The target is a DUF1844 domain-containing protein from unclassified Candidatus Omnitrophota.

Target sequence: MEEEKKNFVPPEPDFTFFVTTLSLQASIALGQIANPATSKTEIDLVQAKFLIDTLGMLQDKTKGNLNDGEYKLLENLLYDLRSIYLSKEKGEKK

Starting nanobody, numbered sequentially along the chain: QVQLVESGGGLVQAEGSLRLSCLVSGDISYYFYIGWYRQAPGKQREFVARIYVLDVINYADSVRGRFTISKDNSKKTLYLQMGSLQPEDTAVYYCRLLSSGSYWGQGTQVTVSS

The two are predicted to dock like this:
Amino acid sequence: MEEEKKNFVPPEPDFTFFVTTLSLQASIALGQIANPATSKTEIDLVQAKFLIDTLGMLQDKTKGNLNDGEYKLLENLLYDLRSIYLSKEKGEKK
Amino acid sequence: QVQLVESGGGLVQAEGSLRLSCLVSGDISYYFYIGWYRQAPGKQREFVARIYVLDVINYADSVRGRFTISKDNSKKTLYLQMGSLQPEDTAVYYCRLLSSGSYWGQGTQVTVSS
Repeated sequence: MEEEKKNFVPPEPDFTFFVTTLSLQASIALGQIANPATSKTEIDLVQAKFLIDTLGMLQDKTKGNLNDGEYKLLENLLYDLRSIYLSKEKGEKK
Repeated sequence: QVQLVESGGGLVQAEGSLRLSCLVSGDISYYFYIGWYRQAPGKQREFVARIYVLDVINYADSVRGRFTISKDNSKKTLYLQMGSLQPEDTAVYYCRLLSSGSYWGQGTQVTVSS
């Protein structure tokens, strides 16, 4: 068994990694991915909305400062997640 | 910029197996997910399976346990291994990539006869 302990240099900041990590958490909260702690697919719309709104806030705060790929990725993430949220919200209301 | 080309569809008998492939060309850095969707005649396109970043996988309930999604990064190919096929699995199967673009392939027909 091998444990590695090295002089760790953190990677350069990566906006796309940050927003995709938040999007994974939102997808878990939307029941699109099993919760790793329970191995069950569960829906938490309050947490999902918070995470999606956080991505929206990041879109607003970074306006004019993203390269084209970053901007388009964030736009696509928000569109996809919001579409799922609305679908789940309708199901919750009945 | 990015192209997705599906293959491997065909006619198969119920309870049979089929493997679909999706060849990805172009830049796929920092994608969010890649996956399979399908559309039966007269129905809306529906989710089948996705591989998210960090290799997190999800399946539609209707295919869980029967289908297996995988990828081979060296070949830039996404796979869908379909087992225990039923007539209701008949559809055009589409590869999808969500990244800095939203890309779809042209689709491959799967027909399951009884």

Every structure and every effect on binding below is a computed prediction rather than a measurement.

The first step is Y33→F/V56→G. In the starting binder, Y33 in CDR1 hydrogen-bonds to target D80, and V56 in CDR2 rests against target I33. The computed call is binding much weakened relative to the starting design, which remains the incumbent. The variant cannot be placed reliably on the target. Phenylalanine has no hydroxyl to offer the carboxylate and glycine has no side chain to cover the isoleucine, so either loss may matter.

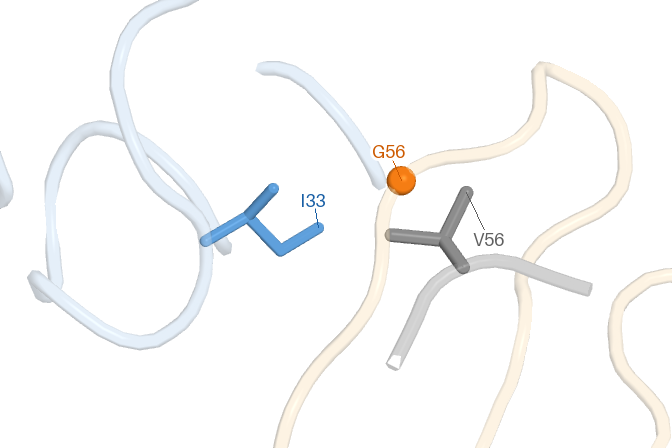
V56→G beside target I33, with the old side chain in gray, the new one in orange and target residues in blue. In every panel, a dashed line is a polar contact in that particular model; the discussion ignores those that don't recur across predictions.

Consider F32→I/Y33→I. Binder F32 lies across target T20, S23, L24 and L77, while its neighbor Y33 holds the hydrogen bond to D80. Predicted affinity is sharply lowered, and again no dependable pose emerges. Isoleucine probably covers less of that helical surface than a flat ring, and it cannot give D80 a polar partner.

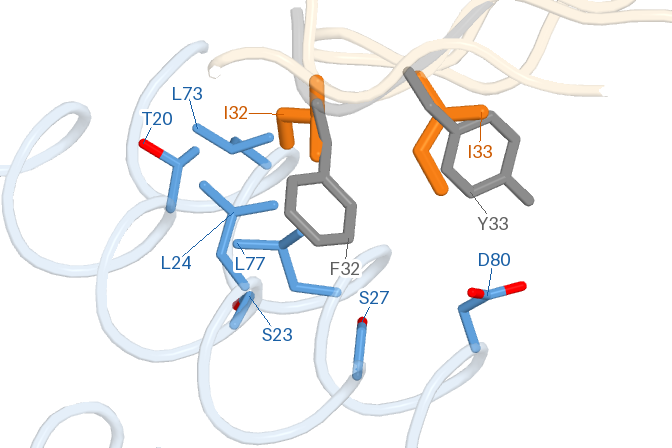
F32→I/Y33→I laid onto the earlier pose, with target T20, S23, L24, S27, L73, L77 and D80.

Next, Y33→K/S99→G changes the same D80 partner along with a CDR3 residue whose backbone hydrogen-bonds to target N76. In the model, this variant seems to bind more strongly, and it becomes the incumbent. Binder K33 forms a salt bridge with D80, and G99 keeps the backbone bond. The binder gives up the R50 hydrogen bond to target Q32, and the contacts of V56 with I33 and L98 with N76. Pairing opposite charges plausibly outweighs these losses, though the glycine may also contribute.

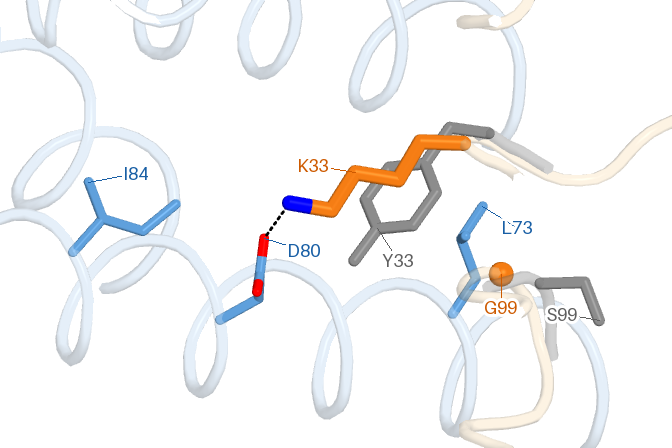
S99→G/Y33→K, with target L73, D80 and I84.

Y31→F/S102→Y alters two peripheral binder residues: Y31 has no steady contact, and S102 only grazes target N76. Predicted target engagement improves, and both mutations are carried forward. The new side chains do little directly, with F31 brushing target T20 and Y102 brushing N76. Binder Y30, however, gains contact with target T16, G69 and E70, so the benefit may come from a better-seated CDR1.

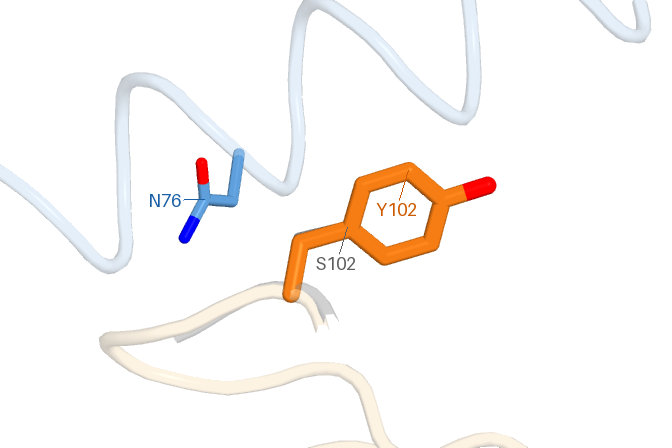
S102→Y beside target N76.

F31→R/L98→I replaces the binder ring that skims target T20 and the CDR3 leucine that lies against target N76 and D80. Computed affinity stands far below the incumbent's. R31 still only skims T20, I98 hardly reaches D80, and binder R96 loses its salt bridge to D80. New contacts from binder Y30, V53 and S100 to target N67, T20 and K72, respectively, do not compensate. A looser hold around D80 is a likely cause.

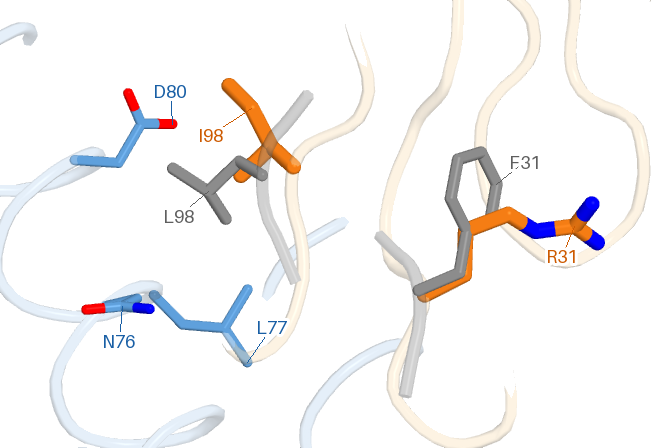
L98→I/F31→R, with target N76, L77 and D80.

In Y52→K/Y102→I, the binder loses a CDR2 ring that sits against target L24 and I33, and another at the fringe of N76. Binding is predicted to be greatly weakened, and the complex has no trustworthy arrangement. A charged lysine seems a poor cover for two hydrophobic side chains, although the change at 102 could share the blame.

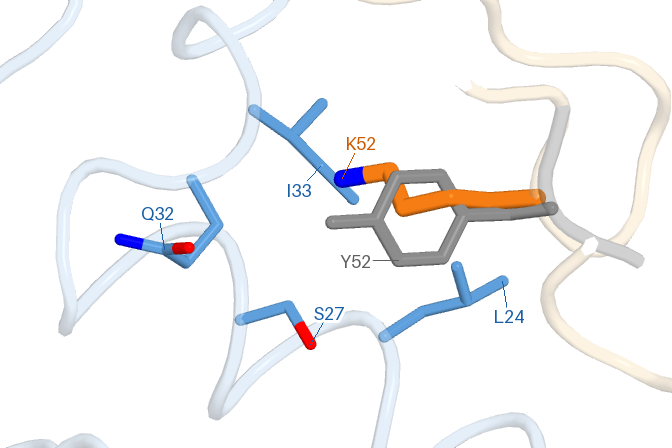
Y52→K laid onto the earlier pose, with target L24, S27, Q32 and I33.

Take F32→D/V56→R, which puts charges where the binder meets target T20, S23, L24 and L77 through F32, and I33 through V56. Modelled affinity drops steeply, with no reliable pose. Both sites are largely nonpolar, so burying a charge at either would probably cost hydration with little in return.

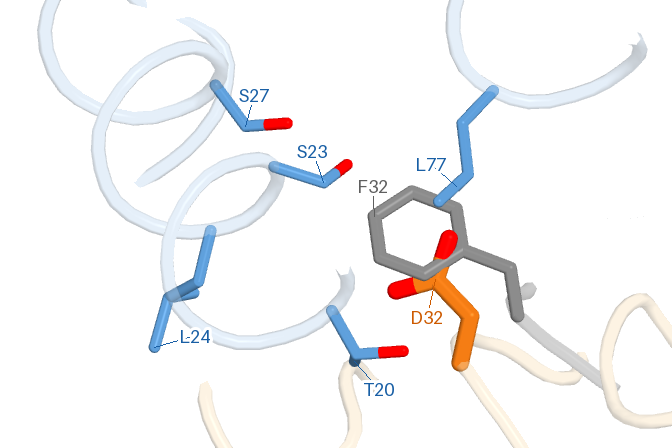
F32→D, with target T20, S23, L24, S27 and L77.

F32→D/V53→T repeats the aspartate at that helical patch and adds a hydroxyl at binder V53, which touches target L24. This variant also appears to bind far less strongly in the prediction, and its position is unresolved. Threonine is nearly the shape of valine, so suspicion falls mainly on the aspartate common to both steps.

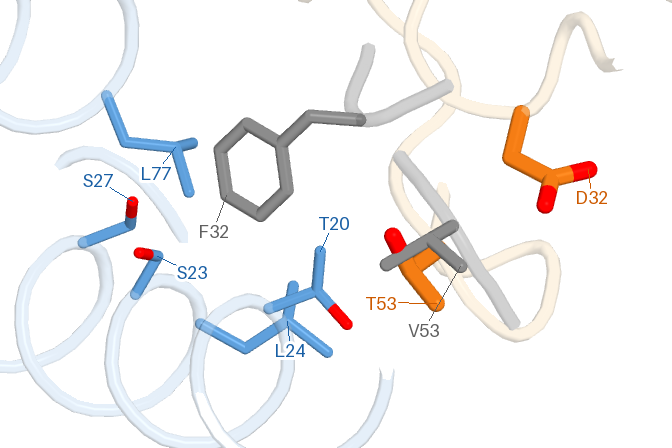
F32→D/V53→T laid onto the earlier pose, with target T20, S23, L24, S27 and L77.

F32→H/G101→N puts a different ring over the same patch and adds a side chain to a binder glycine that lightly touches target N76. The expected effect on engagement is a large reduction, again without a credible pose. Histidine may be too small and polar for target L24 and L77, and asparagine may restrict the CDR3 backbone.

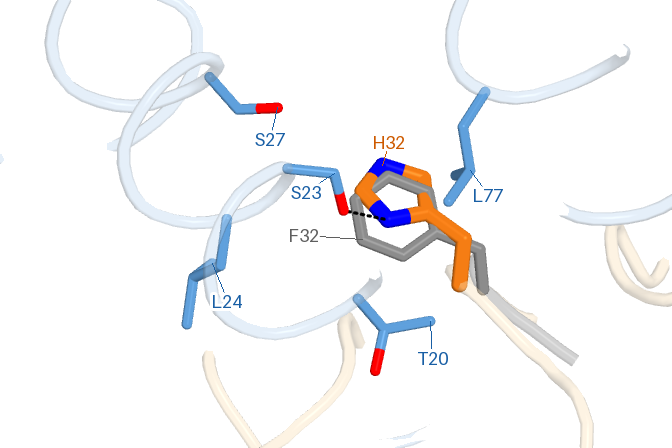
F32→H, with target T20, S23, L24, S27 and L77.

S29→T/L54→R changes a CDR1 serine at the edge of target G69 and a CDR2 leucine resting on target L24. Predicted affinity rises above the incumbent's, and this design takes its place. Binder T29 remains marginal, whereas R54 lies against target F17 and hydrogen-bonds to T20. Arginine can both cover an aromatic ring and donate to a hydroxyl, making it the likelier source of the gain. In this incumbent, binder Y102 also contacts target Y79 and hydrogen-bonds to D80.

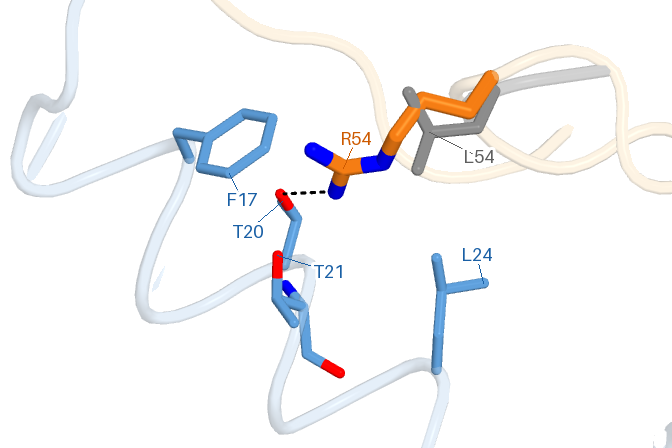
L54→R, with target F17, T20, T21 and L24.

R50→Y/Y102→F replaces binder R50, now only lightly touching target Q32, and removes the hydroxyl from Y102, the partner of Y79 and D80. The computed call is much weaker binding. Y50 finds no steady contact, and F102 meets target N76 and Y79 with no bond to D80. Binder F32 shifts from T20, S23 and L24 toward N76 and D80, while R54 picks up L24. The binder seems to slip, perhaps because a polar anchor is gone.

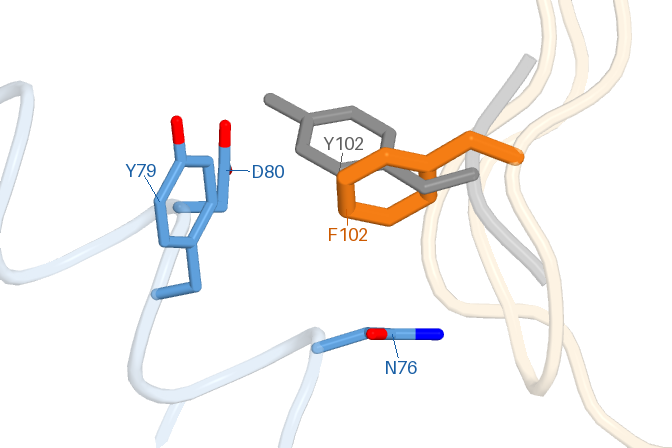
Y102→F, with target N76, Y79 and D80.

Now consider F31→Y/Y52→R. Binder F31 grazes target T20, and Y52 covers target L24 and I33. Predicted affinity is greatly lowered, and no convincing pose is found. Earlier designs dock with tyrosine at 31, so the arginine is the stronger suspect, echoing the lysine tried against this hydrophobic pair.

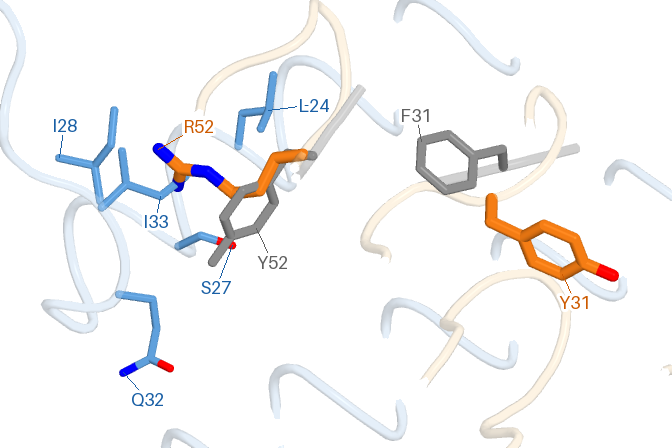
Y52→R/F31→Y laid onto the earlier pose, with target L24, S27, I28, Q32 and I33.

Y30→F/R54→K makes two conservative changes. Binder Y30 spans target T16, G69, E70 and L73, and R54 engages F17 and T20. The model suggests that this variant binds much less strongly. F30 keeps all four contacts, while K54 touches F17 and L24 and moves its hydrogen bond to target T21. The bond to T20 may matter specifically, but the contacts do not explain a loss this large.

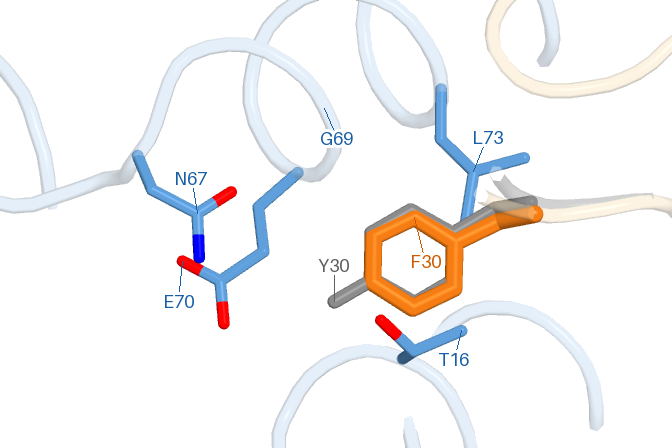
Y30→F, with target T16, N67, G69, E70 and L73.

F32→L/Y102→D changes the binder ring over target T20, S23, L24 and L77 and the one beside Y79 and D80. Modelled engagement is heavily reduced. L32 retains only T20, and D102 just reaches N76. Binder Y30 gains a hydrogen bond to target N67 but leaves T16, while L98 leaves N76 and S100 leaves G69. Leucine apparently cannot span the patch, and aspartate may be repelled by D80.

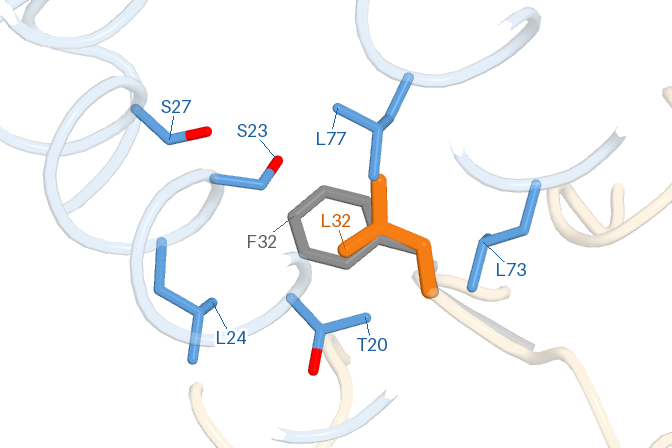
F32→L, with target T20, S23, L24, S27, L73 and L77.

V53→M/L98→Y enlarges two binder residues: V53 touches target L24, and L98 touches N76, L77 and D80. Expected affinity falls well below the incumbent's. M53 reaches F17, T20 and L24, while Y98 lies against N76 and D80 and hydrogen-bonds to the backbone of N76 and L77. Binder Y102 gains N76, but R54 loses its bond to T20. Methionine may be intruding on the arginine's site, so the extra contacts need not mean a better fit.

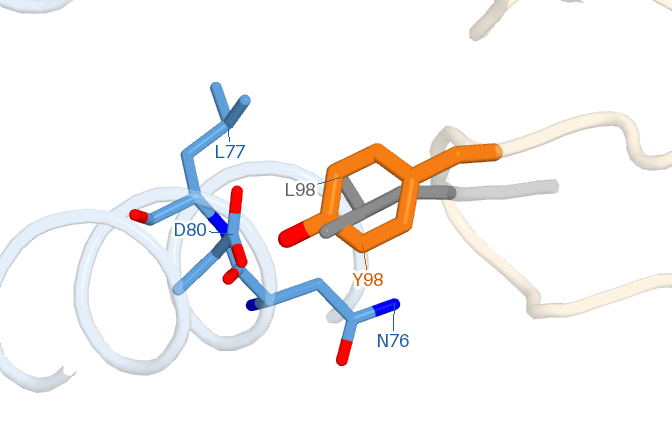
L98→Y, with target N76, L77 and D80.

R50→T/V53→R shortens the binder side chain near target Q32 and lengthens the one on target L24. The prediction is markedly weakened binding. T50 has no lasting contact, R53 lies on T20 instead of L24, and binder R54 again loses its hydrogen bond. As with methionine, a long side chain at 53 appears to compete for T20.

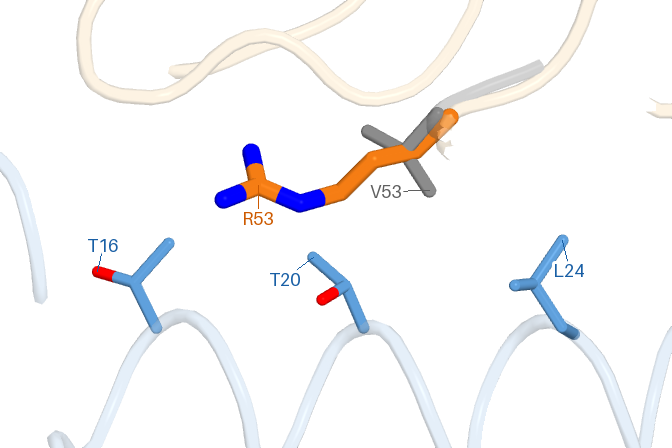
V53→R, with target T16, T20 and L24.

Consider F32→Y/Y52→W, which keeps aromatic rings at the two binder positions flanking target L24, with F32 also on T20, S23 and L77 and Y52 also on I33. Computed affinity is lowered, though less severely than with the other changes at these positions. Y32 preserves its contacts and adds hydrogen bonds to target S27 and the backbone of S23 and L24, while W52 adds Q32. The contacts do not account for the decline, though burying a hydroxyl or fitting a larger ring may carry a cost.

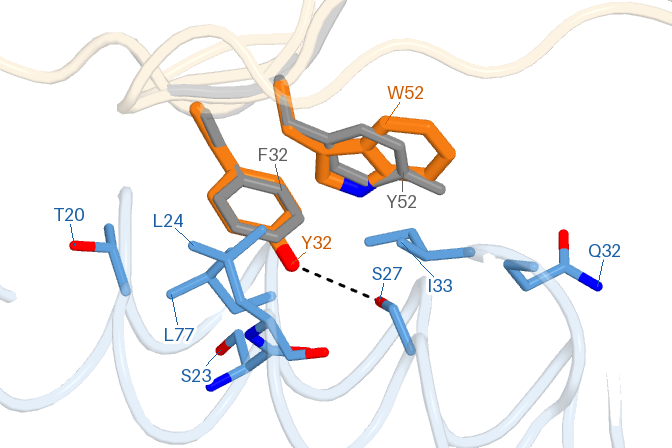
F32→Y/Y52→W, with target T20, S23, L24, S27, Q32, I33 and L77.

F32→L/R54→V trims both the binder ring on the helical patch and the arginine on target F17 and T20. The variant is predicted to bind far more weakly and cannot be positioned with confidence. Leucine has already shown poor coverage at 32, and valine cannot supply the hydrogen bond, so the two losses probably compound.

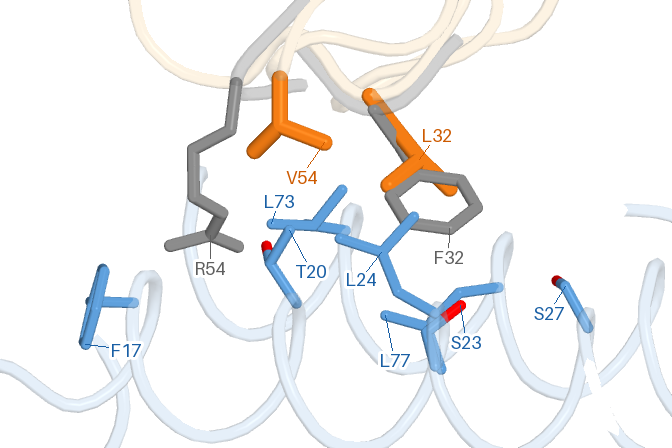
F32→L/R54→V, with target F17, T20, S23, L24, S27, L73 and L77.

Y30→T/G99→K changes the binder ring on target T16, G69, E70 and L73, and the glycine whose backbone bonds to N76. Predicted engagement is strongly reduced. T30 makes no steady contact, K99 only brushes L73 and N76 without the backbone bond, and binder L98 loses N76. Threonine is probably too short, and lysine may keep CDR3 from approaching as closely as serine or glycine allows.

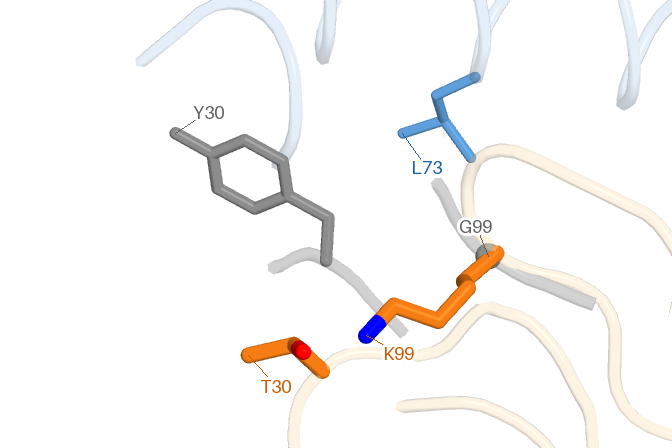
Y30→T/G99→K, with the old binder laid onto the new pose and target L73 shown.

The best design overall carries Y33→K/S99→G, Y31→F/S102→Y and S29→T/L54→R. It is predicted to bind far better than the start, with a confidently modelled interface.

Its sequence is: QVQLVESGGGLVQAEGSLRLSCLVSGDITYFFKIGWYRQAPGKQREFVARIYVRDVINYADSVRGRFTISKDNSKKTLYLQMGSLQPEDTAVYYCRLLGSGYYWGQGTQVTVSS

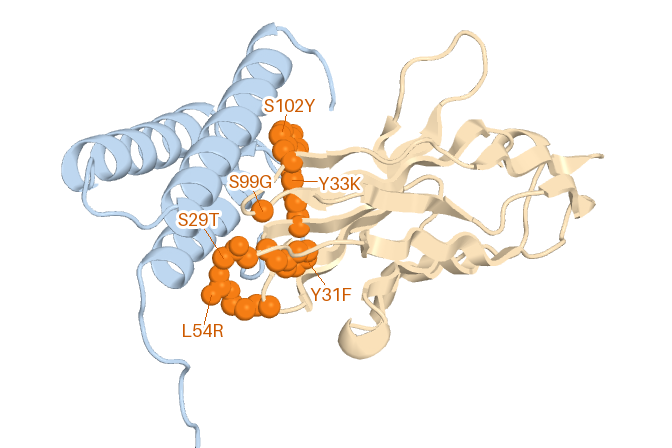
The whole final complex, with the target in pale blue, the binder in pale orange and side chains that differ from the start as orange spheres.

The predictions favor a binder with an aromatic core and well-placed polar partners around it, although mutations always come in pairs here and individual roles remain inferences. The core is binder F32 over target T20, S23, L24 and L77, and every variant replacing it fares worse. Beside it, binder Y52 covers L24 and I33, with compact valines at 53 and 56, while Y30 spans target T16, G69, E70 and L73.

Around that core, the models favor binder K33 and the hydroxyl of Y102 for target D80, and R54 for F17 and T20. Binder N58 bonds to the backbone of target Q32. In CDR3, leucine suits position 98 against target N76, L77 and D80, and a small residue at 99 keeps the backbone bond to N76. The predictions argue against charges at binder 32, 52 or 56, nonpolar residues at 33, an acid at 102, and long side chains at 53 or 99. They also caution against adding bulk simply to gain contacts.